# Editing a minibinder against an acyl-CoA thioesterase

The starting design is a 68-residue minibinder, and predictions cannot settle how it sits on its target, an acyl-CoA thioesterase from Terriglobia. Structures and binding outcomes alike come from computation, not measurement.

Target: MSTRAPFAWRSRIRFVDTDASCRIHYSALFRHLETAEDEFMRSLGFAYSERAPAHLSYPRVHVEADYLAALRYDDPIYITVGVSKLGTSSYTLEFNVYLEETSEVAASGIVTVVCMSTKTQKACPLPEDLREALSGQRT

Starting binder: GDYRMRFKIRIYDENGDLVYESEPYYFYDEDDDLSEIFDRLLSRYSRRVDPGEKVELEFLDVSELDDR

This is the structural model for those sequences.
């Protein structure tokens, strides 16, 4: 078990995220997950500009979310982020979305990202410094 | 037009059955900002997600990027 708390990003379900019943739209959670992903990578020193020089890109190849409890307008949430898989050319981030007031898990998700050579348009090994940073965040 | 990447949205119910599959969505510029994509989805494909459902985005133009 890690001796450090996992990375967490605090957010709040906004009115624009919901329909007239105050329930979240299926795509709105992904905006919150994307922000959490960006802030997680930034906290490691790997904002996109730092990890993607002109010869590399990091396409997402898979994104999914399981919705486990209702997410409603004005719900305060926090989103934990960790690395659930680390391959030669790819990594998978794992997200858990908690309702802050109850600590109930309202959603979980993953994103799989592949390091790609922009020259060949094929997967290539993760840069060593990025791999080392991600390996320290394994869940 | 010129697009860089396509994806589809799928929703599965609590039994794992596919209950919604979108048409392909296209990126037409070099910005793959998911927030912009999701803003378009909110306005055009407003499907609510209830507890027990799973939402998946499958990116269609990255089949040659294989790594597990």

Each mutant is compared with the incumbent, the best design so far. Residues belong to the binder unless marked as the target's.

## 1. I9T/P51N/E56Y

Ile9 and Glu56 lie in strands and Pro51 in a loop, none with known contacts. Should this mutant bind worse than the starting design?

Yes, it is predicted to be worse. Its placement is also unresolved, so contacts offer no explanation.

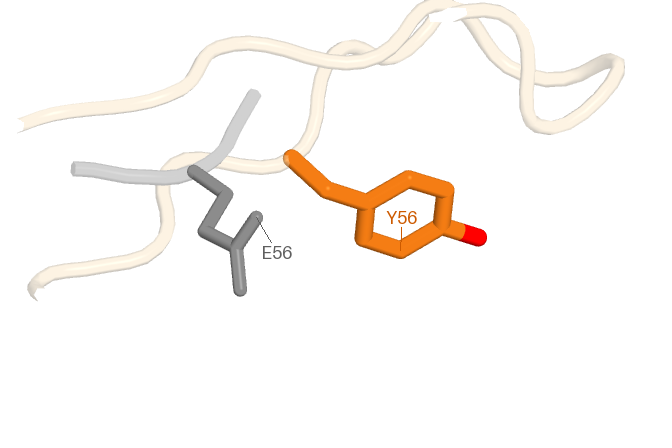
E56Y with the old binder laid onto the new pose, old side chain gray and new orange; target residues, blue in close-ups, are too distant to appear. Only one of the repeated predictions is pictured each time, with dashes for its possible hydrogen bonds; a bond that most other predictions lack is treated as absent in the text.

## 2. D32E/E53D

Loop residue Asp32 and fourth-strand Glu53 have no established partners either. Which way does swapping these acids shift predicted affinity?

Upward, and the mutant becomes the incumbent. A defined pose emerges: Asp53 packs against and hydrogen-bonds to target Tyr26 and pairs backbones with target Tyr67, while Glu32 grazes target Glu34 and Arg60. The shorter Asp53 may help seat the strand, though neither edit is tested alone.

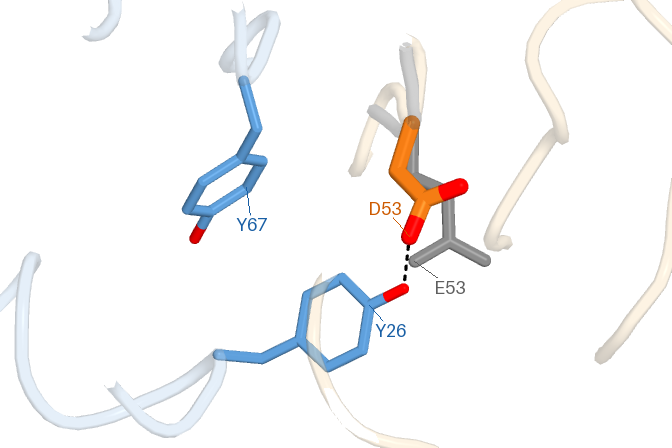
E53D with target Tyr26 and Tyr67.

## 3. F38R/E64R/R68E

Helical Phe38 rests on target Ser27, Phe30 and Val63; near the tail, Glu64 and Arg68 brush target Ala123 and Ser90, respectively. Is modelled binding tighter, looser or the same?

Looser, and the pose becomes uncertain. Putting charged arginine on a largely nonpolar patch is a plausible cause, but the charge reversals may contribute.

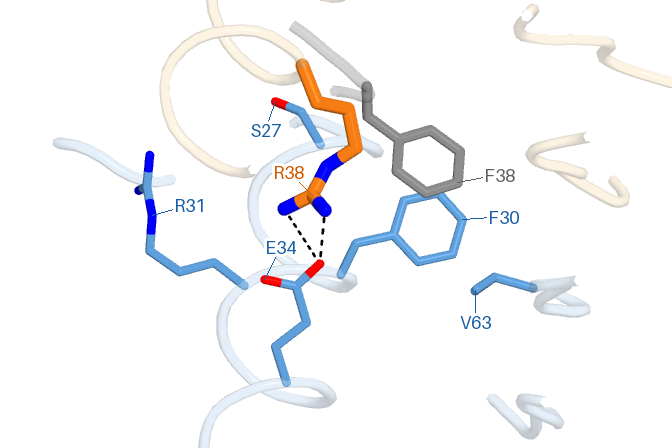
F38R with target Ser27, Phe30 and Val63.

## 4. S35A/P51I/F59M

Helical Ser35 touches target Arg31, Pro51 touches target Ala69, and strand residue Phe59 packs and pairs backbones with target Val61. Is predicted binding better after these edits, or not?

Far better, and all three carry forward. Ala35 and Met59 keep the old contacts, while Ile51 spreads across target Leu68, Ala69 and Ala70. Target Arg23 loses both a salt bridge with binder Asp50 and a like-charge encounter with binder Arg48. Broader hydrophobic packing may help, as may alanine's preference for helices.

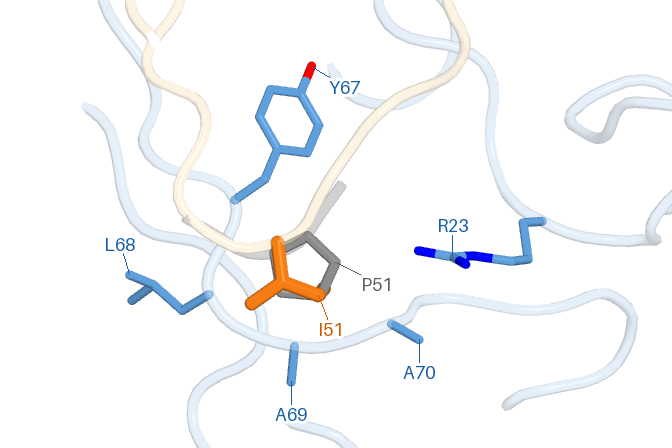
P51I with target Leu68, Ala69 and Ala70.

## 5. L34K/D53E/V55R

Helical Leu34 packs against target Phe30, Glu34, Arg60 and Val63. Asp53 and Val55 both touch target Tyr26 and pair with the target's strand. Should this mutant bind worse than the incumbent?

Yes, far worse in the prediction, with no reliable placement. Two hydrophobic contact residues become charged and Asp53 lengthens; any of these could unseat the binder.

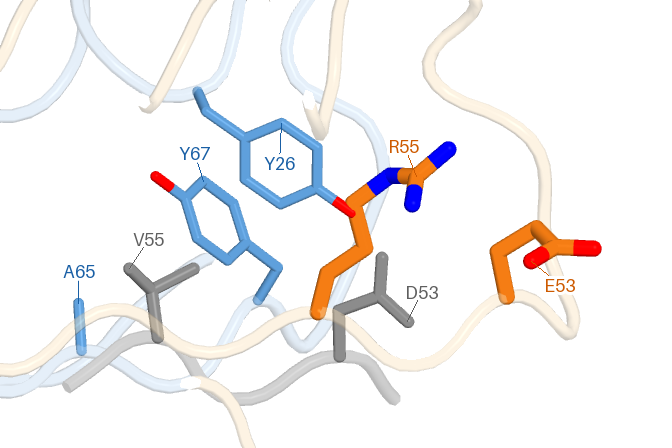
V55R and D53E laid onto the earlier pose, with target Tyr26, Ala65 and Tyr67.

## 6. D50S/E56H

Loop residue Asp50 skims target Tyr26 and Tyr67. Glu56 packs against target His62, close to the like charge of target Glu64. In which direction does computed affinity move?

Downward. Ser50 keeps the light contacts, and His56 packs against target Glu64, but Lys54 loses its packing and salt bridge there. That loss may outweigh both the relieved repulsion and new contacts from Glu58 and Leu65.

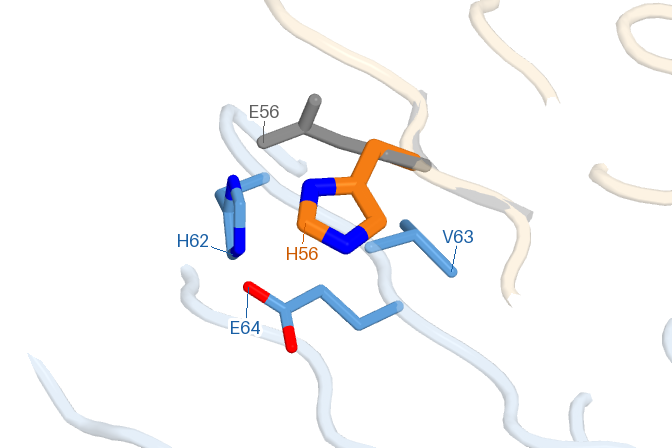
E56H with target His62 and Glu64.

## 7. I11R/A35D

Ile11, in the first strand, lies against target Tyr26, and Ala35 against target Arg31. Is the predicted verdict tighter, looser or the same?

Much looser. The pose shifts, Arg11 finds no steady partner, and Leu34 leaves target Phe30. Asp35 forms a salt bridge with target Arg60, but Asp39 approaches the like-charged target Glu34. The new bridge apparently cannot repay the disturbed packing.

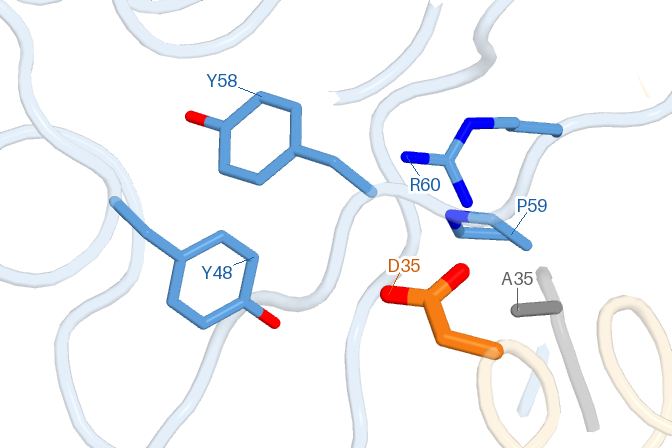
A35D with the old binder laid onto the new pose, showing target Pro59 and Arg60.

## 8. F38K/L65E

Phe38 covers target Ser27, Phe30 and Val63, and loop residue Leu65 leans on target Met116 and Lys122. Does modelled binding improve, or not?

It does not; it is far worse. The binder shifts, Lys38 forms a salt bridge with target Glu34, Glu65 has no steady contact, and Leu34 loses target Phe30. Both mutants with a positive charge at position 38 fare badly, suggesting it needs a nonpolar residue, though both carry other edits.

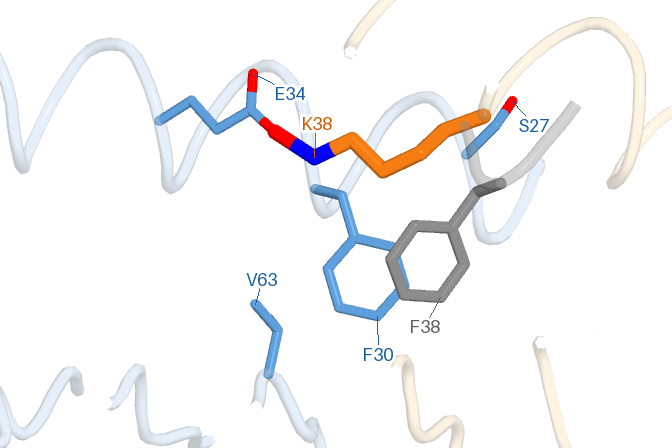
F38K with target Phe30, Glu34 and Val63.

## 9. L57N

Leu57, in the fourth strand, packs against target Val63 and hydrogen-bonds to it backbone to backbone. Should asparagine here bind worse than the incumbent?

Yes, it is predicted to be far worse, and no dependable pose remains. Asparagine is similar in size but polar and less suited to strands, so the pairing probably relies on hydrophobic support.

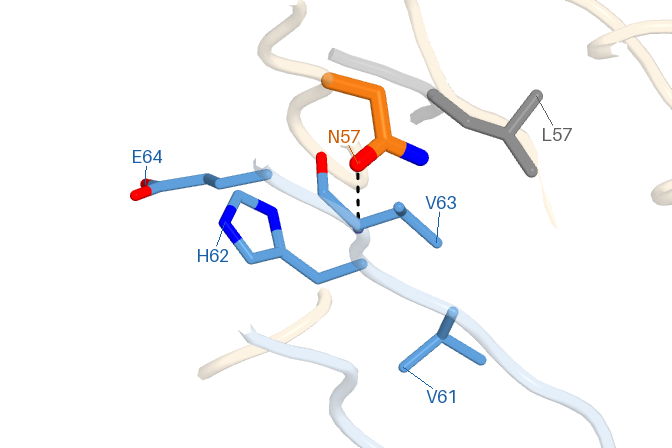
L57N with target Val61 through Glu64.

## 10. F7Y

Phe7, in the first strand, only just reaches target Arg60. Which way does an added hydroxyl shift expected affinity?

Upward, giving a new incumbent. Tyr7 hydrogen-bonds to the backbone of target Arg60. This lone edit keeps the ring and adds a polar anchor, which likely explains the gain.

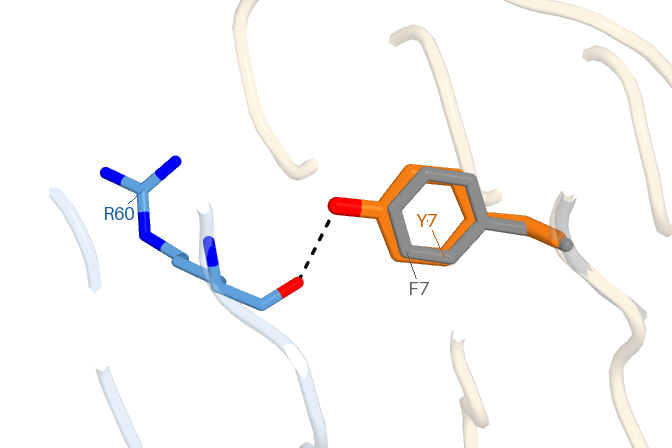
F7Y with target Arg60.

## 11. I11Y/R48T/V62D

Ile11 packs against target Tyr26. In the loops, Arg48 hydrogen-bonds to target Ser21 and Val62 touches target Val61. Is computed binding tighter, looser or unchanged?

Looser. Tyr11 adds a hydrogen bond to target Tyr26 and Thr48 touches target Asp19, but Asp62 has no steady partner. Phe38 and Asp39 lose target Ser27, and Tyr45 loses target Tyr26. These losses may outweigh the gains, which include Glu64 reaching target Lys122 and Ala123.

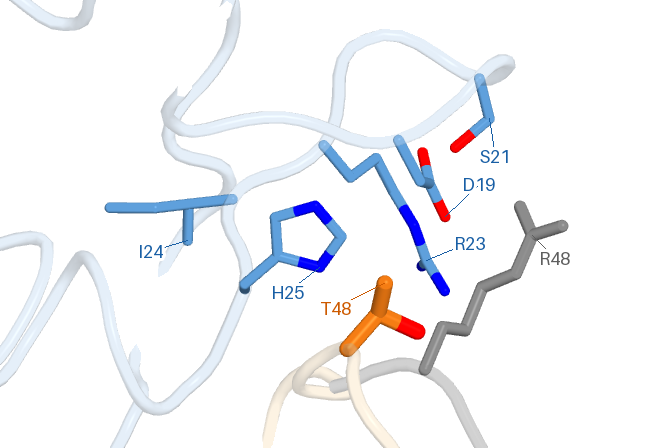
R48T with target Asp19, Ser21 and Arg23.

## 12. L34E

Leu34 sits against target Phe30, Glu34, Arg60 and Val63. Is predicted binding better with glutamate, or not?

No, it is worse. The glutamate gains a salt bridge with target Arg60, but gives up target Phe30 and Val63 and lies near the acidic target Glu34 and Glu37. Lost hydrophobic packing and repulsion probably cost more than the bridge returns.

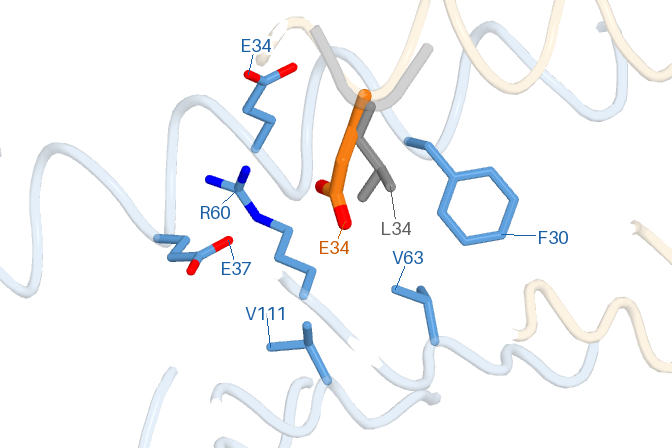
L34E with target Phe30, Glu34, Glu37, Arg60 and Val63.

## 13. E30P/D33S

In the loop before the helix, Glu30 has no steady partner and Asp33 lies near the like-charged target Glu34. Should this mutant bind worse than the incumbent?

No, it is expected to bind better and takes over. Pro30 packs against target Ser57 and Met116, Ser33 hydrogen-bonds to target Glu34, and Asp31 now engages target Tyr48 and Ser57. Relieved repulsion and a stiffer loop could both contribute.

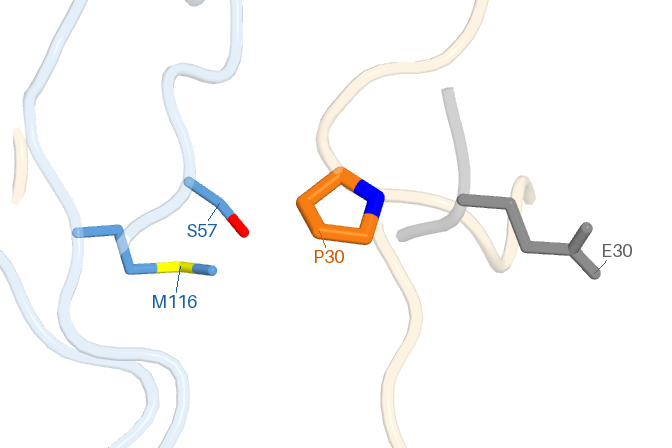
E30P with the old binder laid onto the new pose, showing target Ser57 and Met116.

## 14. D31V

Asp31 packs against target Tyr48 and Ser57 and hydrogen-bonds to target Tyr48 and the backbone of target Tyr58. Where does valine send predicted affinity?

Downward. Val31 makes no steady contact, and Pro30 loses target Ser57 and Met116. Valine's side chain cannot form the hydrogen bonds that seem to hold this loop in place.

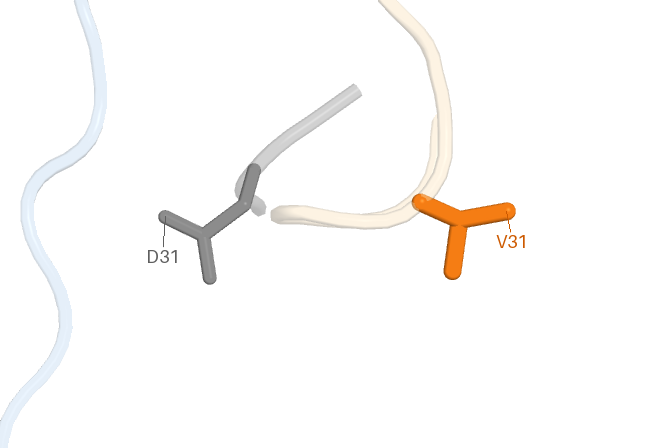
D31V with the old binder laid onto the new pose and no target residue near enough to draw.

## 15. Y7W/E32N/L34I

Tyr7 and Glu32 each hydrogen-bond with target Arg60, while Leu34 packs against target Phe30, Glu34 and Arg60. Is modelled binding tighter, looser or the same?

Looser. Trp7 packs against target Arg60 and Val61 without the hydrogen bond, and Asn32 only brushes target Arg60. Ile34 keeps leucine's contacts and adds target Val63. Despite some gains elsewhere, Ile11 and Pro30 lose their packing. The missing hydrogen bonds are a plausible cause.

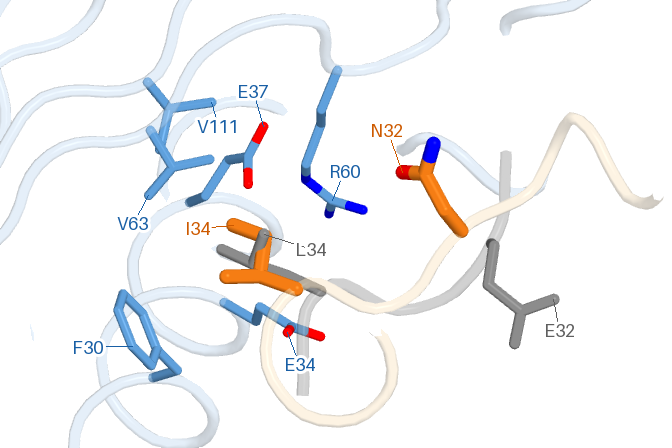
L34I and E32N with target Phe30, Glu34, Arg60 and Val63.

## 16. E32H/I51V/D67G

Glu32 hydrogen-bonds through its backbone to target Arg60, Ile51 touches target Leu68 and Ala69, and Asp67 hydrogen-bonds to target Ser89 and Ser90. Is expected binding better, or not?

Not better; it is about the same, so the incumbent stays. His32 and Val51 preserve the old contacts, while Gly67 makes no steady ones. The tail's hydrogen bonds appear dispensable, unless other changes compensate.

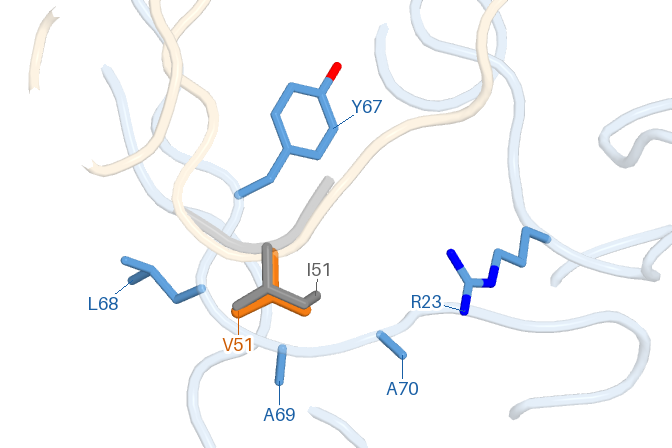
I51V with target Leu68, Ala69 and Ala70.

## 17. D2R/Y3F/F38I

At the amino terminus, Asp2 has no steady partner and Tyr3 packs against target Met116 and Gln121. Phe38 contacts target Ser27, Phe30 and Val63. Should this mutant bind worse than the incumbent?

No, it is predicted to bind better, and the edits stay. Phe3 keeps tyrosine's contacts, Arg2 grazes target Gln121, and Gly1 gains a backbone hydrogen bond to it. Ile38 holds target Ser27 and Phe30 but releases target Val63. These modest changes do not clearly explain the gain.

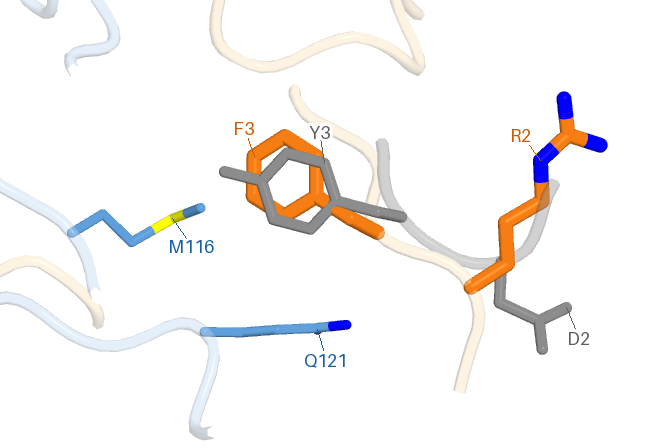
Y3F and D2R with target Met116 and Gln121.

## The best design and what the target wants

Mutant 17 is the overall best, with a confidently modelled interface and predicted binding far better than the start. It carries D2R/Y3F/F7Y/E30P/D32E/D33S/S35A/F38I/P51I/E53D/F59M.

Final binder: GRFRMRYKIRIYDENGDLVYESEPYYFYDPDESLAEIIDRLLSRYSRRVDIGDKVELEMLDVSELDDR

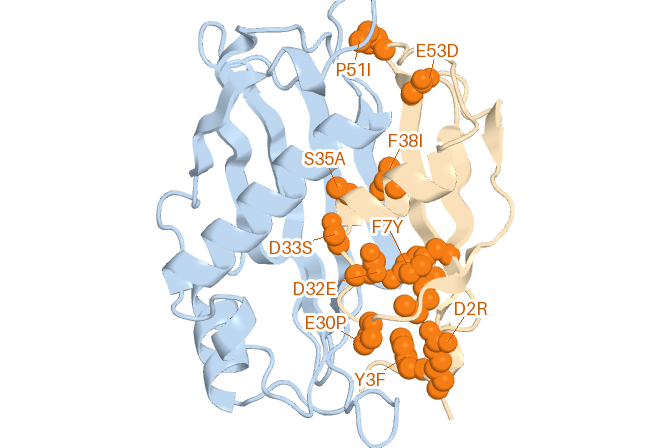
The final complex, target pale blue and binder pale orange, with side chains changed from the start as orange spheres.

The predictions favor a binder strand, Gly52 to Met59, paired with the target's strand from Val61 to Tyr67. It does best with hydrophobic side chains at 55 and especially 57, aspartate at 53 beside target Tyr26, and a lysine at 54 that can reach target Glu64. Isoleucine or valine at 51 suits the adjoining target loop.

They also favor nonpolar helix residues at 34 and 38 over target Phe30, a small one at 35, and Ile11 against target Tyr26. Phe3, Pro30 and Leu65 gather around target Met116. The favored polar anchors are Tyr7 at the backbone of target Arg60, Asp31 at target Tyr48, Ser57 and Tyr58, and neutral Ser33 at target Glu34. Single edits directly support the choices at 7, 31, 34 and 57; the rest are inferred from combined edits and contacts.

The predictions argue against charged or polar replacements at the hydrophobic contacts, even when a salt bridge forms, against placing acids beside target Glu34, and against removing the hydrogen bonds of Tyr7 and Asp31.